# A minibinder on the strands of an RCK C-terminal domain

The surface covered by this binder was a patch of β-strands, with aliphatic and aromatic side chains in the middle and charged ones around the rim. It belonged to an RCK C-terminal domain-containing protein from Caldisericum exile. Every structure and outcome below came from computation, and nothing was measured.

Target: MGVRTANRITSANILDYIENSPEIDLLEYKIIHKDLTGKTLLELALRKRFGVSVIATRRGEDLIVSPSAQEKFLEGDVIFIIGRTENSFAFKEALEK

Starting binder: SQVERIFGTVRRLIEGAKSPRLARQVVDFSVVLLRHLAGLSPRVAEQVRAKIHEYRDEQARRGNRNAALMYRELAERLAQ

Structure prediction before any mutation:
């Protein structure tokens, strides 16, 4: 019997990414900045640059959990970002410039 | 606190899930967030479990059956 591909990213992968963090912040950020629109998670390299991870994107009536590195940010997306408090703060400040 | 901020988000999403598809997406997302919290320490994991039970019971008392079931599923998935 043919079976659909069952390859999935589990929550354990995300938890292993951010282990032993004593203080974590969750940010909701609406994409309105032109520098972010149309770019992928891979192109922005948020983990390497800021030490934060995008764990979901709300787009209209959809919630895209664990978006792929190729997922592009669209204007109006609300991204959910998790990271250590100091890293989340630095990311927020970079966007406000 | 981060526990309060994350549960604020989870509660808003659960109460706003108006279709079975969105409800599944919300539960999946909530598991990701709450497993992160539970992984911080045994004390935080206990807080997460307690809040899930509290909110499930609250929704059941309010007659919000779908929301109560979503919290029940969260508790089950986090117990593994």
């Amino acid at each position: 019997m043919g079976v659909r591909t069952a390859n999935r990213i589990t929550s354990a992968n995300i938890l292993d990414y951010i282990e032993n963090s004593p203080e974590i912040d969750l940010l909701e950020y609406k994409i309105i900045h032109k520098d972010l629109t149309g770019k992928t998670l891979l192109e922005l390299a948020l983990r390497k640059r800021f030490g934060v991870s995008v764990i979901a994107t709300r787009r209209g009536e959809d919630l895209i959990v664990s978006p792929s590195a190729q997922e592009k940010f669209l204007e109006g997306d609300v991204i959910f970002i998790i990271g250590r408090t100091e890293n989340s703060f630095a990311f927020k400040e970079a966007l406000e410039k | 606190s981060q526990v309060e901020r994350i549960f604020g988000t989870v509660r808003r999403l659960i109460e706003g899930a108006k279709s079975p598809r969105l409800a599944r997406q919300v539960v999946d997302f909530s598991v990701v967030l709450l497993r992160h919290l539970a992984g911080l320490s045994p004390r935080v994991a206990e807080q997460v479990r307690a809040k899930i039970h509290e909110y499930r019971d609250e929704q059941a008392r309010r007659g919000n059956r779908n929301a109560a079931l979503m919290y029940r599923e969260l508790a089950e998935r986090l117990a593994q």

The 80-residue binder met the target through helices 1 and 2. Each mutant was compared with its parent, the best design up to that point. Mutations always refer to the binder.

## F29Y

F29, in helix 2, rested against target I55, A56, L63 and V65. For this binder, F29Y was predicted to hinder binding. No reliable pose emerged, perhaps because the added hydroxyl was costly to bury among nonpolar side chains.

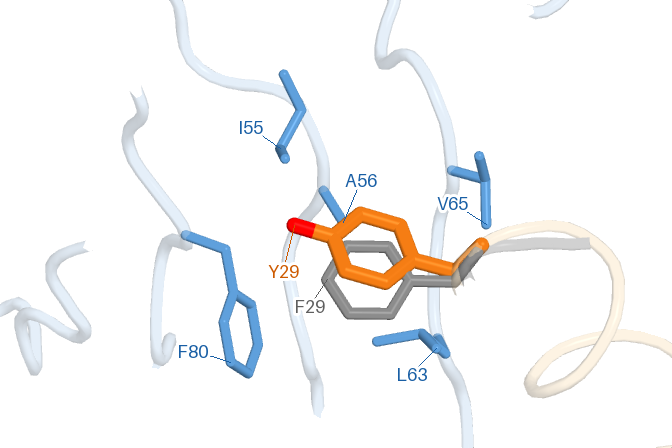
F29Y beside target I55, A56, L63, V65 and F80, with the old side chain gray, the new one orange and target residues blue. Dashes in these pictures mark polar contacts in a single prediction; a bond that most other predictions lack is treated as absent in the text.

## R12I

R12, in helix 1, formed a salt bridge with target E28. The prediction classed R12I as affinity-reducing. The mutant could not be placed with confidence. Isoleucine cannot pair with a carboxylate, so losing the bridge was the likely cause.

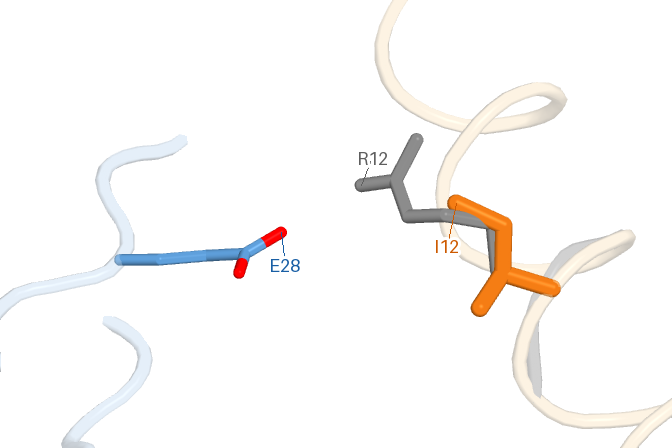
R12I beside target E28.

## Q2L/F29W

Q2, in helix 1, packed against target I24 and hydrogen-bonded to its backbone, while F29 occupied the nonpolar patch. With Q2L/F29W, computed binding came out weaker than for the parent. The pose was uncertain. Leucine's side chain cannot hydrogen-bond and tryptophan may have been too bulky, but this pair could not separate those effects.

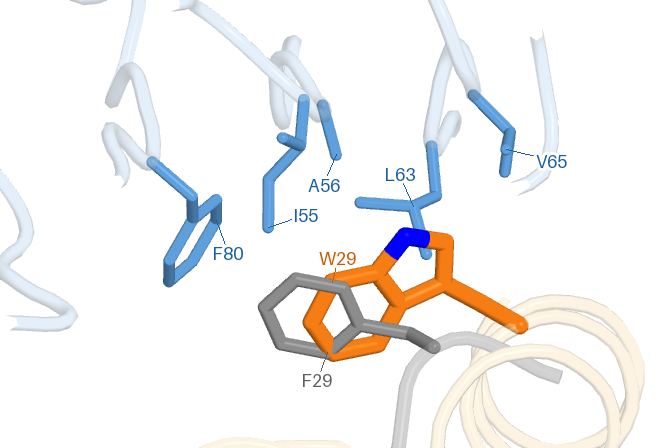
F29W beside target I55, A56, L63, V65 and F80.

## L33Y/R35P

In helix 2, L33 grazed target L26 and I55, and R35 had no steady partner. Relative to the parent, L33Y/R35P weakened the modelled interaction. No dependable pose was found. Tyrosine may have crowded the interface, or proline, lacking an amide hydrogen, may have disrupted the helix.

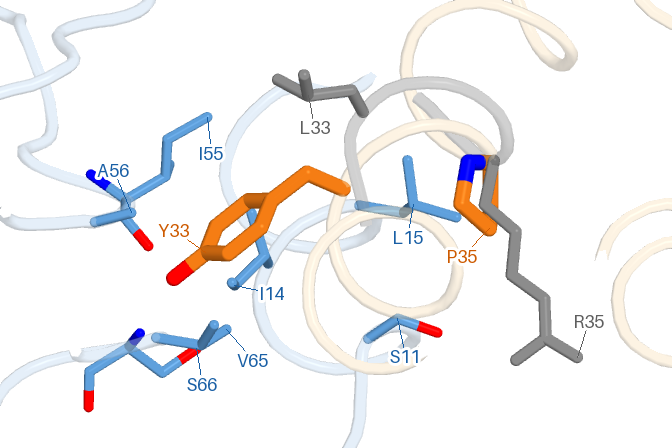
L33Y/R35P with target I14, L15, I55 and V65 among the residues drawn.

## E46Q/E73D

Neither E46 in helix 3 nor E73 in helix 4 held a steady target contact. E46Q/E73D was predicted to be a better binder and became the parent. Both positions remained without contacts, but the pose shifted. Binder I6 moved from target L26 to I24, binder L37 also met I24, and binder L40 reached target P22. The contacts did not explain how the mutations caused this shift.

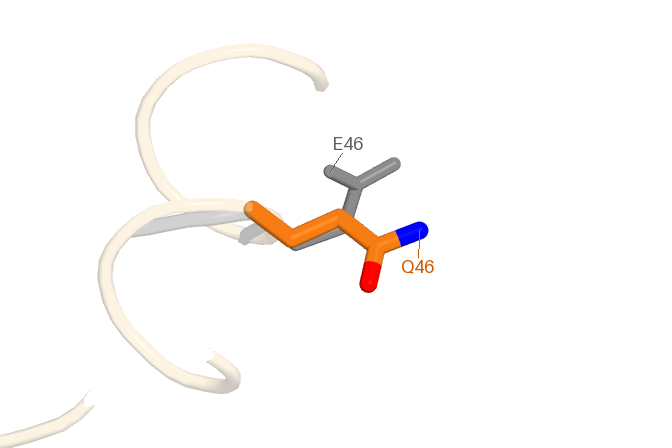
E46Q, with no target residue near enough to draw.

## F29L/L33W

F29 now lay against target I55, A56, L63 and F80, and L33 against target L26, I55 and I82. As a variant of the parent, F29L/L33W was a far weaker binder in the prediction. Its placement was unreliable. Shrinking one central side chain while enlarging its neighbor may have spoiled the fit, though neither mutation was tested alone.

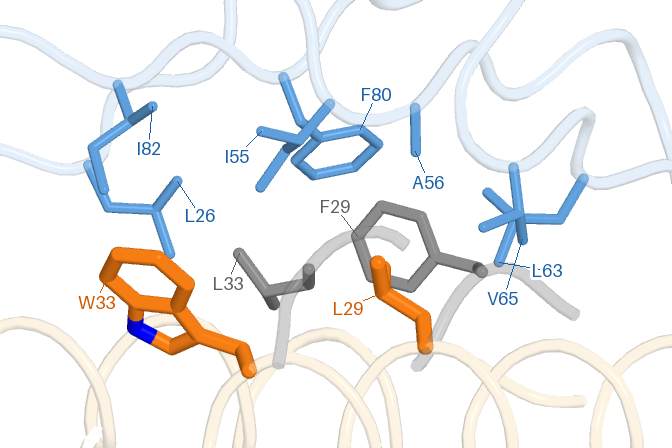
F29L/L33W beside target L26, I55, A56, L63, V65, F80 and I82.

## H36R

H36, in helix 2, packed against target I82. H36R was predicted to help binding greatly and was carried forward. Arginine kept that contact, and binder L13 gained one with target F80. The new positive charge lay near target R47, normally an unfavorable arrangement. Arginine's long, flexible chain may have fitted better, but the contacts did not account for so large a gain.

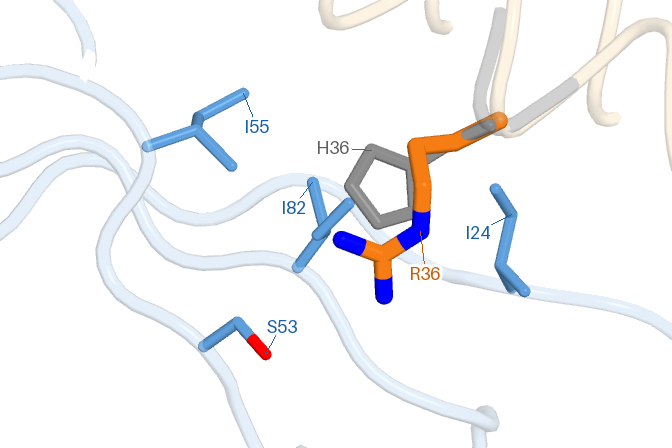
H36R beside target I24, S53, I55 and I82.

## L22Q

L22, in helix 2, only brushed target R58, E61 and L63. The L22Q mutant was classed as affinity-neutral by computation, and the parent stayed. Glutamine hydrogen-bonded to the backbone of target E61. At this rim position, such a bond may have done little more than replace one to water.

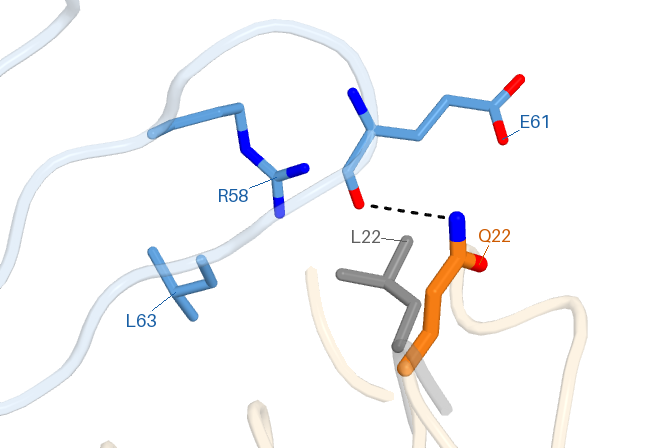
L22Q beside target R58, E61 and L63.

## L22Q/R35E

This mutant changed the lightly engaged L22 together with R35, which lacked a steady contact. With L22Q/R35E, predicted binding was about equal to the parent's, and the pair was not kept. Q22 merely grazed target E61, and E35 found no partner. Binder Q25 gained a hydrogen bond to target D62, without evident benefit.

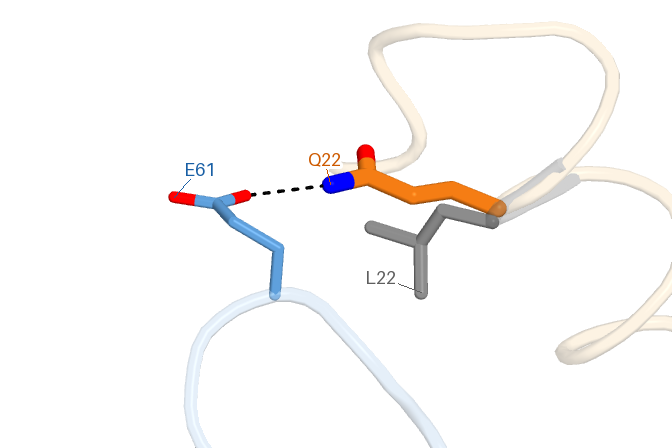
L22Q beside target E61.

## R35E

Here the charge of the unengaged R35 was reversed alone. Relative to the parent, R35E left the modelled interaction essentially unchanged. Glutamate made no steady contact either, suggesting that the target was indifferent to charge at this position.

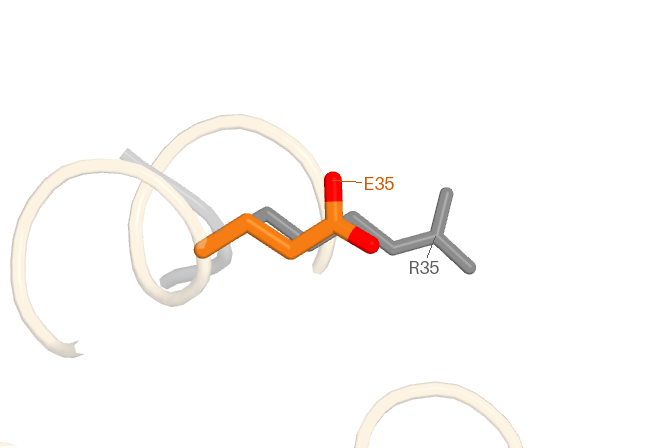
R35E, with no target residue within drawing range.

## V32I/R43N

V32, in helix 2, packed against target I55, while R43 in helix 3 had no steady partner. V32I/R43N was probably a neutral change, according to the prediction, and was not retained. I32 still met target I55 and N43 stayed free, so the extra carbon at position 32 apparently added little useful packing.

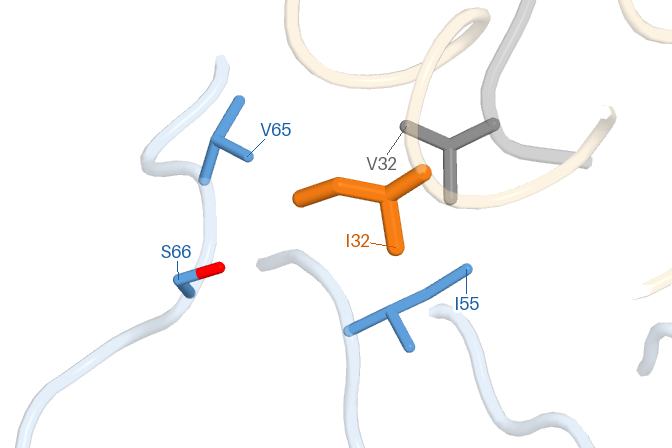
V32I beside target I55, V65 and S66.

## L33F

L33 sat against target L26 and I55. As a variant of the parent, L33F was expected to bind far more weakly. No trustworthy pose remained. This single mutation suggested that the site could not accommodate an aromatic ring, consistent with the mutants containing L33Y and L33W.

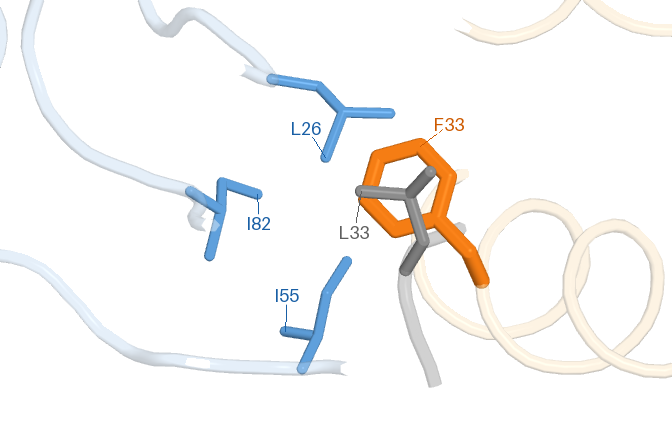
L33F beside target L26, I55 and I82.

## Q2L

In this parent, Q2 hydrogen-bonded to the backbone of target P22 and I24 and packed against target E23. Q2L was predicted to hinder binding severely. The binder lost its well-defined placement. Glutamine's amide probably anchored the start of helix 1, a job that leucine could not do despite its similar size.

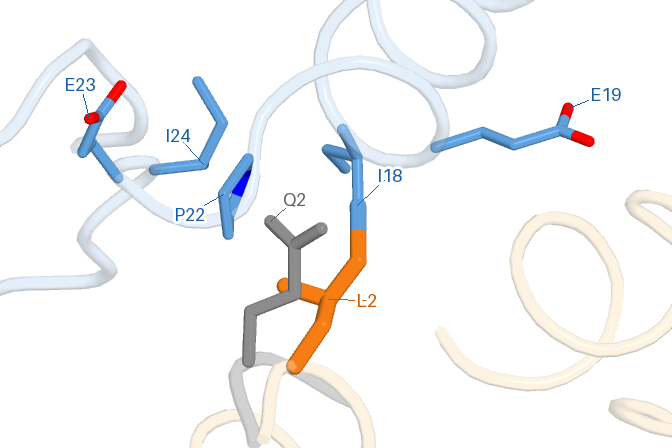
Q2L beside target I18, E19, P22, E23 and I24.

## V26A/F29Y

V26, in helix 2, lightly touched target L63, and F29 covered target I55, A56, L63 and F80. The prediction classed V26A/F29Y as strongly affinity-reducing. Its pose was unresolved. Any room freed by alanine apparently failed to compensate for tyrosine, which had already been unfavorable alone in the starting binder.

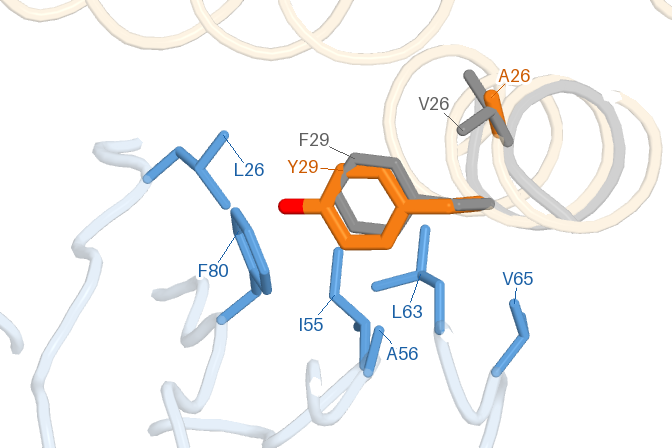
V26A/F29Y beside target L26, I55, A56, L63, V65 and F80.

## L40P/R43L

L40, late in helix 2, packed against target P22 and I24, and R43 had no steady contact. With L40P/R43L, computed binding roughly matched the parent's, so the parent stayed. Neither new residue engaged the target, and the pose shifted. Binder I6 left target I24, binder Q2 met target D25, and binder V3 and V44 reached target I18. These gains may have offset the losses.

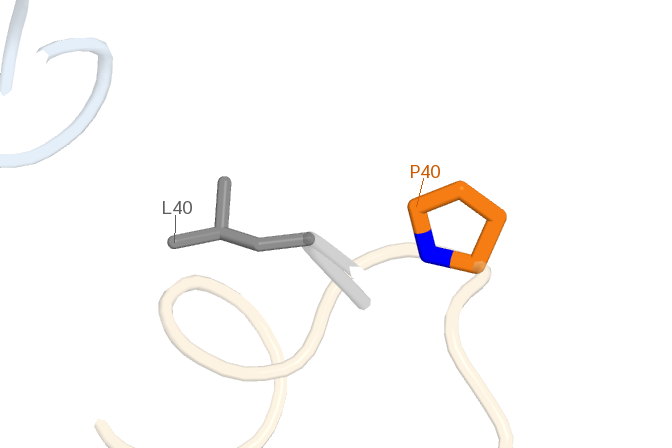
L40P, with no target residue close enough to show.

## F7P/L22Q

F7, in helix 1, had no steady target contact, and L22 skimmed target R58, E61 and L63. Relative to the parent, F7P/L22Q strengthened the predicted interaction and was kept. P7 had no steady contact, and Q22 only grazed target E61. Binder Q2 gained a hydrogen bond to the backbone of target E23, binder I6 returned from target I24 to L26, and binder V32 met target V65. The salt bridge from binder R5 to target D25 was lost, as was the packing of binder L13 on target F80.

L22Q alone had been neutral, so proline may have adjusted helix 1, by itself or in concert with glutamine. F7P was never tested alone.

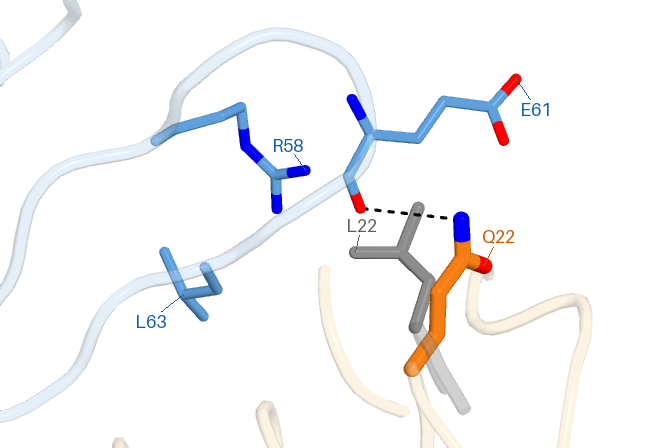
L22Q beside target R58, E61 and L63.

## The resulting design

The best design carried F7P/L22Q/H36R/E46Q/E73D. It had a confidently modelled interface and was predicted to bind far better than the start.

Final binder: SQVERIPGTVRRLIEGAKSPRQARQVVDFSVVLLRRLAGLSPRVAQQVRAKIHEYRDEQARRGNRNAALMYRDLAERLAQ

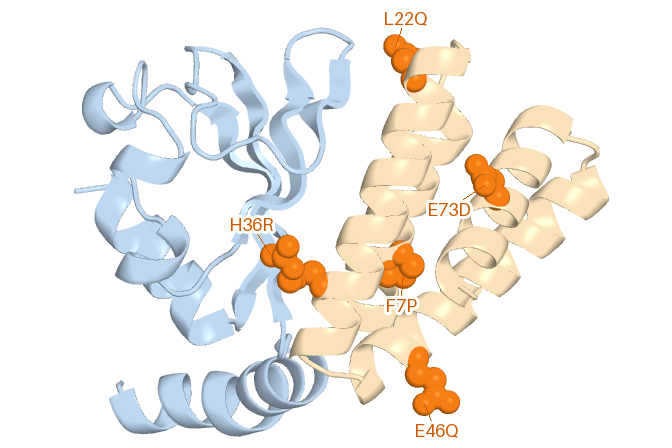
The final complex, with the target pale blue, the binder pale orange and the mutated side chains as orange spheres.

## What this target wanted from a binder

The predictions favored a closely fitted nonpolar center, with binder F29 on target I55, A56, L63 and F80, and binder L33 on target L26. Valine or isoleucine appeared adequate at binder position 32. Binder L37 and L40 extended the packing to target I24 and I82, although a mutant replacing L40 was tolerated.

Around that center, the predictions favored a glutamine at binder position 2 to bond with the target backbone, and an arginine at 12 to pair with target E28. They also favored arginine over histidine at 36, where it finally packed on target I55 and hydrogen-bonded to target S53. Binder R21 and Q25 held target D62 and L63, but were never varied.

The changes to avoid, on these predictions, were aromatic rings at binder position 33, nonpolar replacements at 2 and 12, and departures from phenylalanine at 29, where only tyrosine was tested alone.